A cysteine, set on a strand among mostly polar neighbours, marks this site on an N6-adenine-specific methylase from Mycoplasmatota. Every structure and outcome here reflects a computational view of the interface, not a laboratory measurement.

Target sequence: MLRIISGKYRHLNIKQPKTTNTRPTMDRVREAIFSSIRFNLEGSCILDLFAGSGAYSFEALSNFAAKSVAIDNNSEAINTIKENALMLKIENIEIIKDDVLNFLNTKIGRTFDFIFIDAPYNEYELVNKCLELICNHKFLTRNGLIILETDNHLRINIPDKLTIQKQKKYGRVDILFIANNN

Starting minibinder, 92 residues: MLVEKKKVRISIEEFKKLYPRLAEALGVELPPNANLDLPPPSKQSPFFYGIGGEDSKKSRVFATRIDDEVDLEIQSDSEEELEKLLKIVEEN

Predicted starting complex, target first:
């Protein structure tokens, strides 16, 4: 079980998928991320890539984001996100079972203020391709942020039109805050 | 601060004409291959389009398909920008 740390659903628990393929995001990592972006979340549009339990989506919606799109290719993850949305009575979440690269290649024209990337460990090339597609297909709003959780930031290639605005380390995990390079 | 919201019900064809104009008004550059098709929503997974404005003027346009129509929601913390966006919808 994960708990929502802040906002209108603070202290409520959400379920995790039963799969063992990804590490759970630590409460202190989520707290640090949302403490940093909280005041820019109201009215925002969220993209949650590799959504898992939907923790990033639900935390953002708890902090008054307007909408979230949660994507995962795993059926158990999708069912878990749907169960959590139902349990919390949340309707402003679009839950999509799809390959992340397929979504980024086919749903062009949508834009997001915050894009969360928490791909499985060792999938650095998948993350790098996500960053290229987000950049090339303009999924990020001018003042938006990509929030990337990775265990090896040295394997991450930042496209020229993007820049690391801030980076924080929590144990063996790095959180990269990536913005448009304006 | 709080944003003001206005909702308008339009056709899918009106949405396809308005969305690029609303994006332009918000300073959003849509790629030429943008996909403006709206799939039917499901009960647990509504379909949303969203575009955002610049900086401290937090303007958003959301579109949700309902049957053969679209609920278009225009939000802004700027009365000036809200009026600009609504004028585009009105002139359709």

Each variant is made from the best binder so far, called the working design, and compared with it. All mutations are in the binder.

With Y to E at position 19, E to W at 54 and R to H at 60, is binding tightened or loosened? Greatly loosened, by the look of the prediction. Originally, helix residue Y19 hydrogen-bonds to the backbone of target G109, loop residue E54 forms a salt bridge with target R142, and strand residue R60 engages target D113 and G43. The variant cannot be placed reliably. Removing two charge pairs may contribute, but no mutation is tested alone.

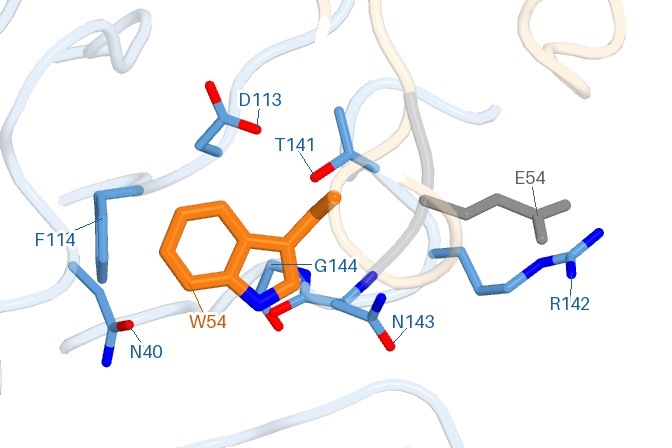
E to W at position 54, overlaid on the earlier pose near target T141, R142 and N143, with the old side chain gray, the new one orange and target residues blue. In every panel, a dashed line is a polar contact in that particular model; some don't hold up in repeat predictions, and the text doesn't count them.

Would a variant with Q to E at position 44 and Y to H at 49 bind less well than the working design? No, it is predicted to bind better. Loop residue Q44 only grazes target K82, whereas the negatively charged E44 forms a salt bridge with it. On the second strand, H49 rests against target R110 as tyrosine does. Binder E73 also gains a salt bridge with target K67, and binder Q75 a hydrogen bond to the backbone of target G43. Both mutations are kept, their separate shares unknown.

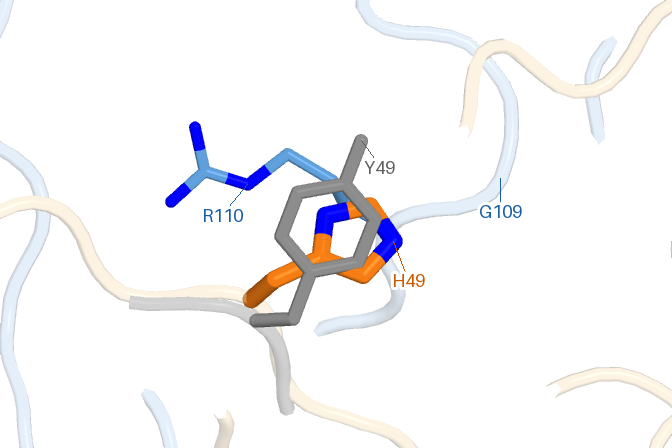
Y to H at position 49, beside target G109 and R110.

How does P to S at position 41 alter the interaction with the target? The predicted interaction is enhanced, and S41 is carried forward. Neither residue makes lasting contact from this loop position. Nearby, binder K43 gains a salt bridge with target E91, while binder E44 and S45 lose their links to target K82 and I95. Removing a rigid proline may let the loop settle differently, though this trade does not clearly explain the gain.

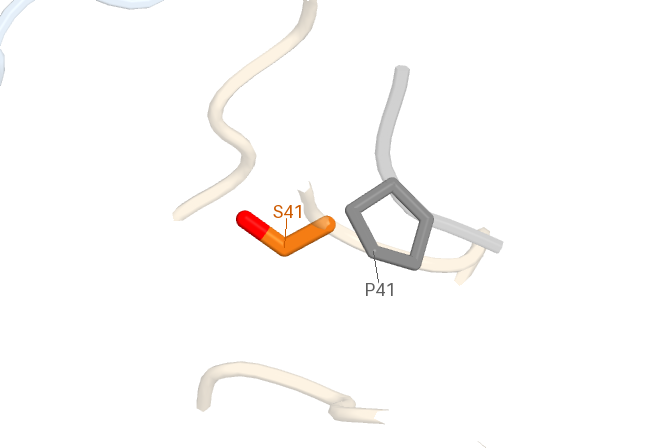
P to S at position 41, with no target residue near enough to draw.

Could F to Y at position 62 give the binder a tighter hold? No, the modelled hold is looser. Either ring, on the third strand, lies against target C45, A66 and K67. The unchanged contacts offer no explanation, although the added hydroxyl may be costly to bury there.

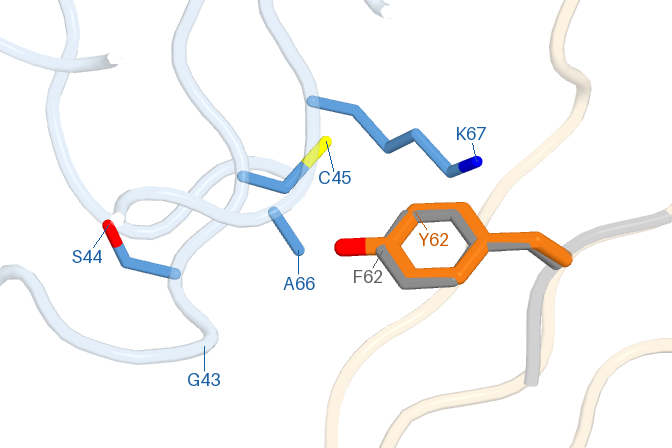
F to Y at position 62, with target C45, A66 and K67.

How does a variant with F to E at position 48 compare with the working design in affinity? It is predicted to fall far short. Loop residue F48 nestles against target K67, N92, I93 and E94, while its backbone hydrogen-bonds to target E94 and R110. With glutamate, no dependable binding pose emerges. The patch probably needs the broad nonpolar ring, and target E94 may repel an acid.

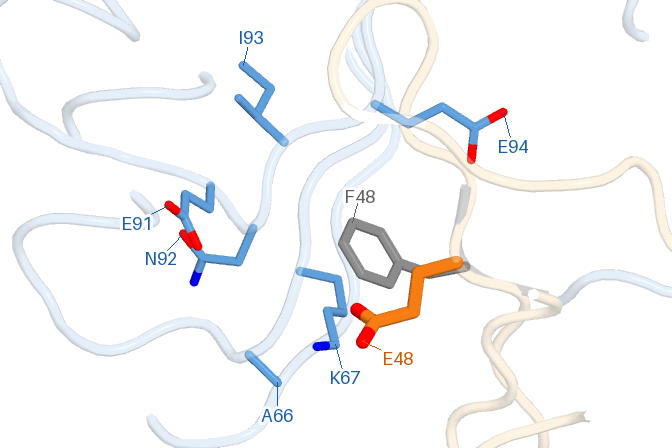
F to E at position 48, overlaid on the earlier pose near target K67, N92, I93 and E94.

Suppose you are considering ordering the variant with F to L at position 47: does it bind better or worse? Much worse; predicted binding drops sharply. Loop residue F47 lies against target E94 and R110, but the leucine variant's placement is uncertain. Hydrophobicity alone seems insufficient, perhaps because a flat aromatic face suits arginine's charged group better than a branched chain does.

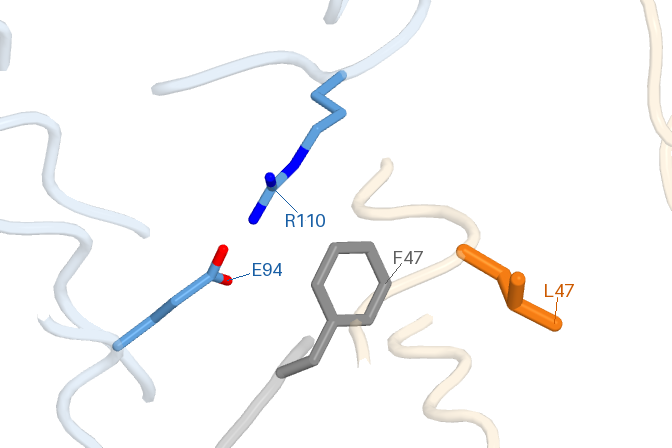
F to L at position 47, overlaid on the earlier pose beside target E94 and R110.

With E to D at position 54 and R to W at 60, does binding tighten or loosen? It loosens markedly in the prediction. In the working design, E54 contacts target T141 and R142, while R60 pairs with target D113 and bonds to the backbone of target G43. In the variant the binder shifts, neither new residue keeps a steady contact, and binder K43 loses its salt bridge. Disturbing two polar attachments together may let the binder slip.

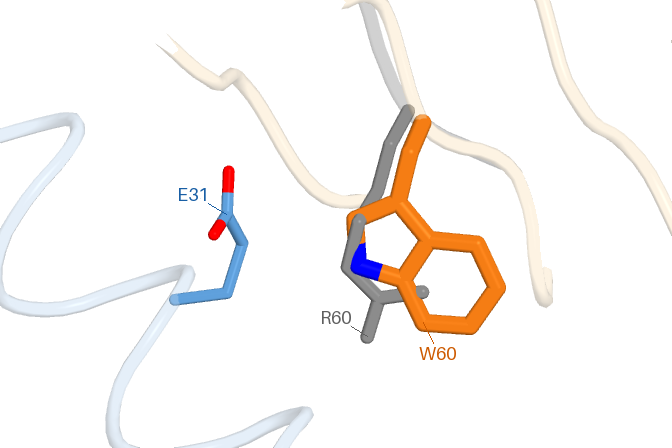
R to W at position 60 near target E31, with the old binder overlaid on the new pose.

Would L to I at position 30, D to G at 55 and R to W at 60 make the binder bind less well? No, it is expected to bind better, and all three mutations are kept. W60 gives up arginine's salt bridge but spreads across target C45, T111, F112, D113 and T141, hydrogen-bonding to that aspartate. Loop positions 30 and 55 have little target contact before or after. Binder H49 gains packing against target G109, while binder K43 loses its salt bridge with target E91.

Tryptophan's broad ring and NH donor plausibly suit this partly polar patch. Yet it finds no steady contact in the preceding variant, so its value seems to depend on the accompanying residues.

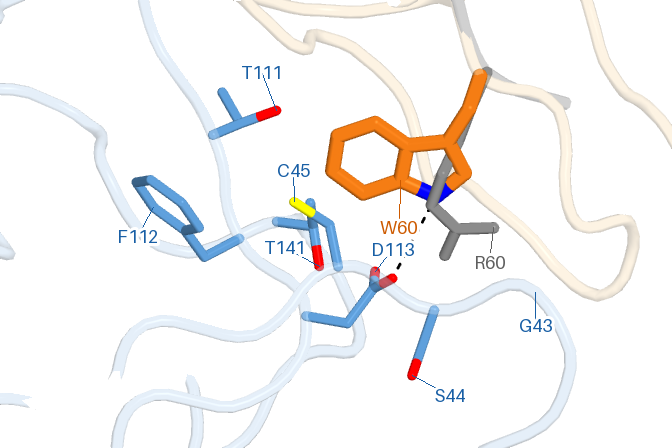
R to W at position 60, with target C45, T111, F112, D113 and T141.

What does G to Y at position 50 do to the interaction? The computed interaction is greatly diminished. G50, on the second strand, makes a backbone-to-backbone hydrogen bond with target T111. Tyrosine retains a bond to that residue and adds contacts with target C45 and D113, but binder F48 loses target N92 and I93, and binder K43 loses target E91. The new ring may crowd the patch that binder W60 occupies, disturbing the fit farther along.

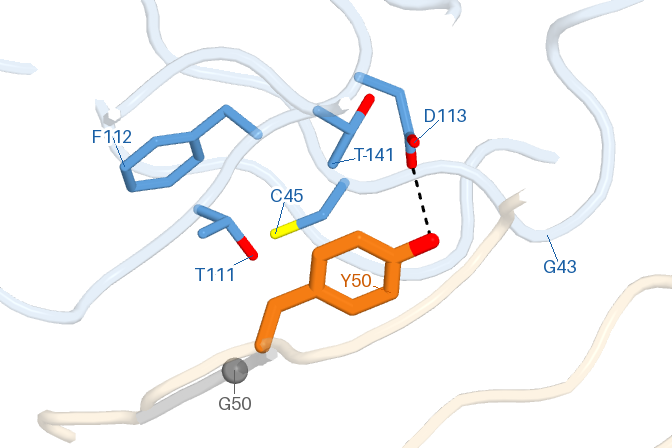
G to Y at position 50, with target C45, T111 and D113.

Could Y to H at position 19, W to I at 60 and F to I at 62 strengthen the hold? No, a far looser hold is predicted. Binder Y19 normally reaches the backbone of target G109, while binder W60 and F62 cover the surface around target C45. The variant has no trustworthy pose. Smaller side chains probably cannot span these gaps, though their individual effects cannot be separated.

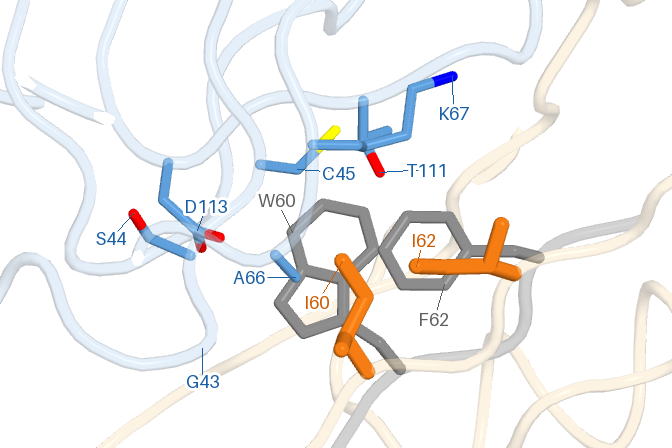
W to I at position 60 and F to I at 62, with target C45, A66, K67 and D113.

How does affinity with K to R at position 58 compare with that of the working design? The predictions match closely, and lysine stays. From its loop, K58 hydrogen-bonds to the backbone of target N40. Arginine also reaches the backbone of target E42, while binder H49 loses its packing against target G109. Either positively charged donor appears adequate.

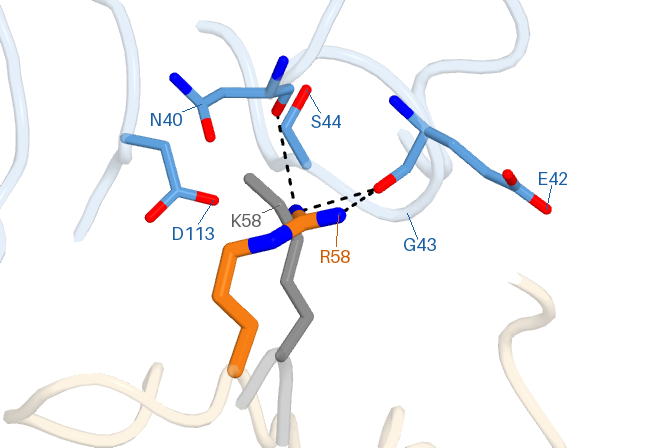
K to R at position 58, near target N40 and E42.

If you ordered the variant with Q to H at position 75, should you expect better or worse binding? Neither; it is predicted to be about the same, and is not adopted. Q75, on the fourth strand, hydrogen-bonds to the backbone of target G43, whereas histidine merely brushes target A66. That bond apparently adds little, perhaps because water can replace it.

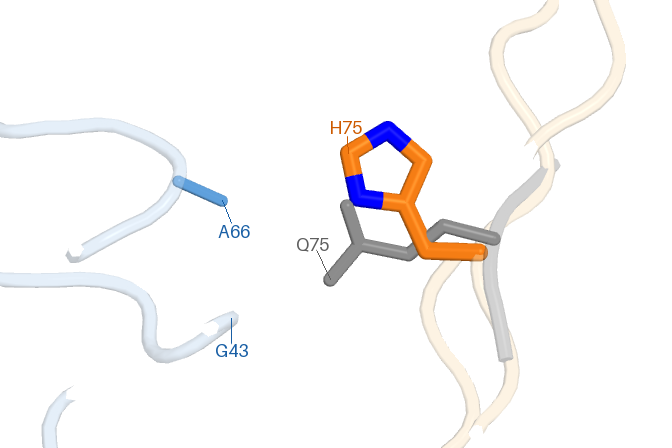
Q to H at position 75, near target G43 and A66.

With K to I at position 43, is binding tightened or loosened? Seemingly neither, as modelled, so lysine remains. Binder K43 leans on target E91, and isoleucine makes no persistent contact, suggesting that this loop contact is dispensable.

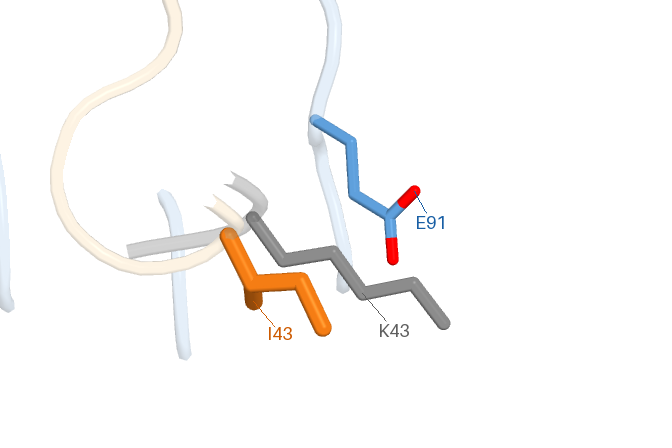
K to I at position 43, beside target E91.

Would a variant with E to Q at position 29, P to A at 31 and P to M at 46 bind less well? Yes, less well, according to the prediction. All three sit in loops. Q29 keeps glutamate's contact with target K138 and adds a hydrogen bond, but A31 only skims target I108, where proline fits closely. M46, like the proline it replaces, hardly engages the target, and binder K43 loses target E91. Reduced packing or floppier loops could be responsible.

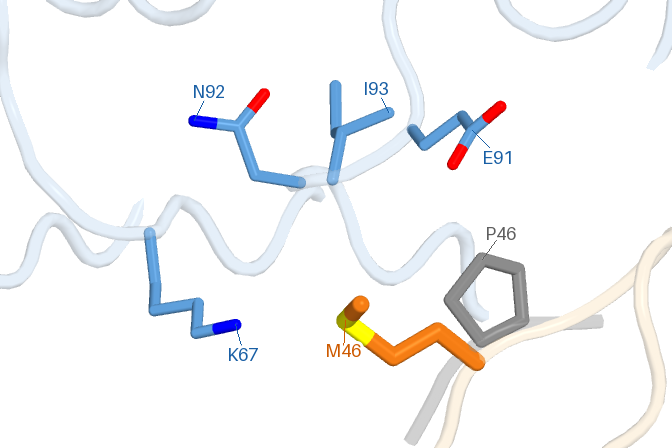
P to M at position 46, near target K67, E91, N92 and I93.

How do E to D at position 54 and K to R at 58 alter the interaction? They leave it essentially unaltered in the prediction, and neither is kept. The shorter D54 gives up glutamate's packing against target R142 and just grazes target N143, while R58 preserves the bond to target N40. Aspartate is tolerated here, so its earlier poor showing alongside the mutation at 60 probably depends on context.

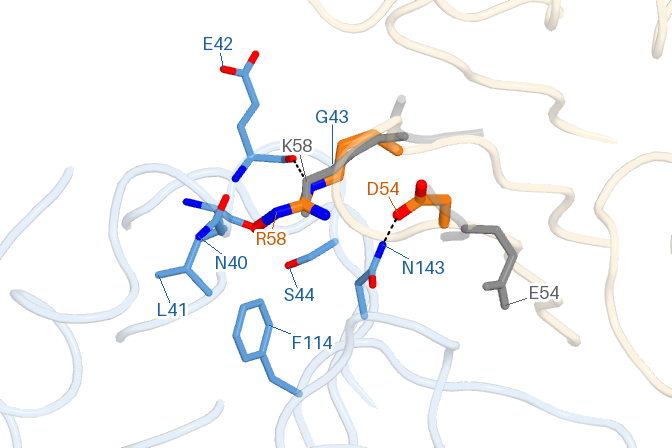
K to R at position 58 and E to D at 54, with target N40, E42 and N143.

Could H to I at position 49, I to K at 51 and G to L at 52 give a tighter hold? No, the computed hold is much looser. Along the working design's second strand, H49 bonds to the backbone of target G109 and rests on target R110, I51 makes only glancing contact, and the backbone of G52 bonds to target T111. The variant cannot be positioned with confidence. Losing histidine's bond or adding bulk at 52 may disrupt this close approach, but the cause is not isolated.

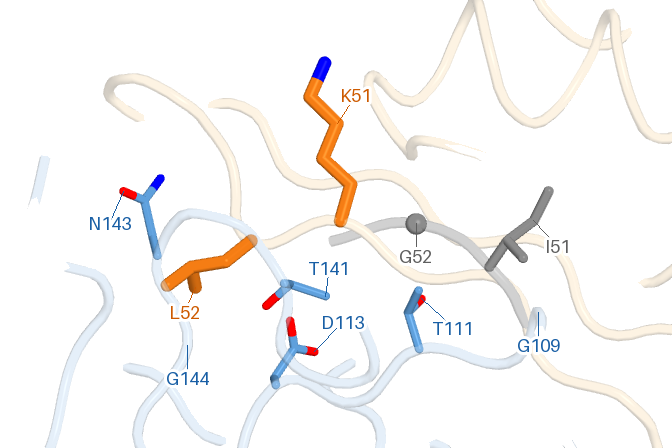
G to L at position 52 and I to K at 51, overlaid on the earlier pose near target G109, T111 and T141.

The best design overall carries L to I at position 30, P to S at 41, Q to E at 44, Y to H at 49, D to G at 55 and R to W at 60. It is predicted to bind far better than the starting binder, with a confidently modelled interface.

Final sequence: MLVEKKKVRISIEEFKKLYPRLAEALGVEIPPNANLDLPPSSKESPFFHGIGGEGSKKSWVFATRIDDEVDLEIQSDSEEELEKLLKIVEEN

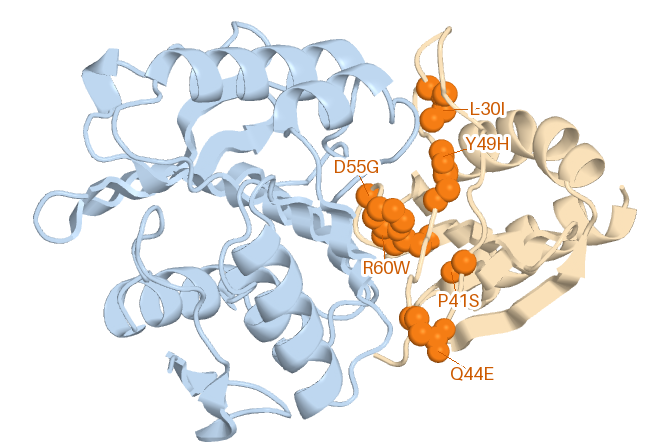
The final complex, with the target pale blue, the binder pale orange and side chains that differ from the start as orange spheres.

Against this target, the predictions favor aromatic side chains around a closely fitting strand. They prefer binder F47 against target E94 and R110, binder F48 against target K67 and N92 through E94, and binder F62 against target C45, A66 and K67. Tryptophan at 60, accompanied by I30 and G55, supplies both a broad surface and a hydrogen bond to target D113. On the binder's second strand, glycine is favored at 50, and H49 and G52 are worth preserving, as is Y19 on the helix, although evidence for those three comes from combined mutations. Serine is preferred to proline at 41, while positions 43, 58 and 75 tolerate the alternatives tried.

The predictions disfavor leucine at 47, an acid at 48, a bulky ring at 50 and an added hydroxyl at 62. They also caution against counting on a new contact when it comes at the expense of existing aromatic packing.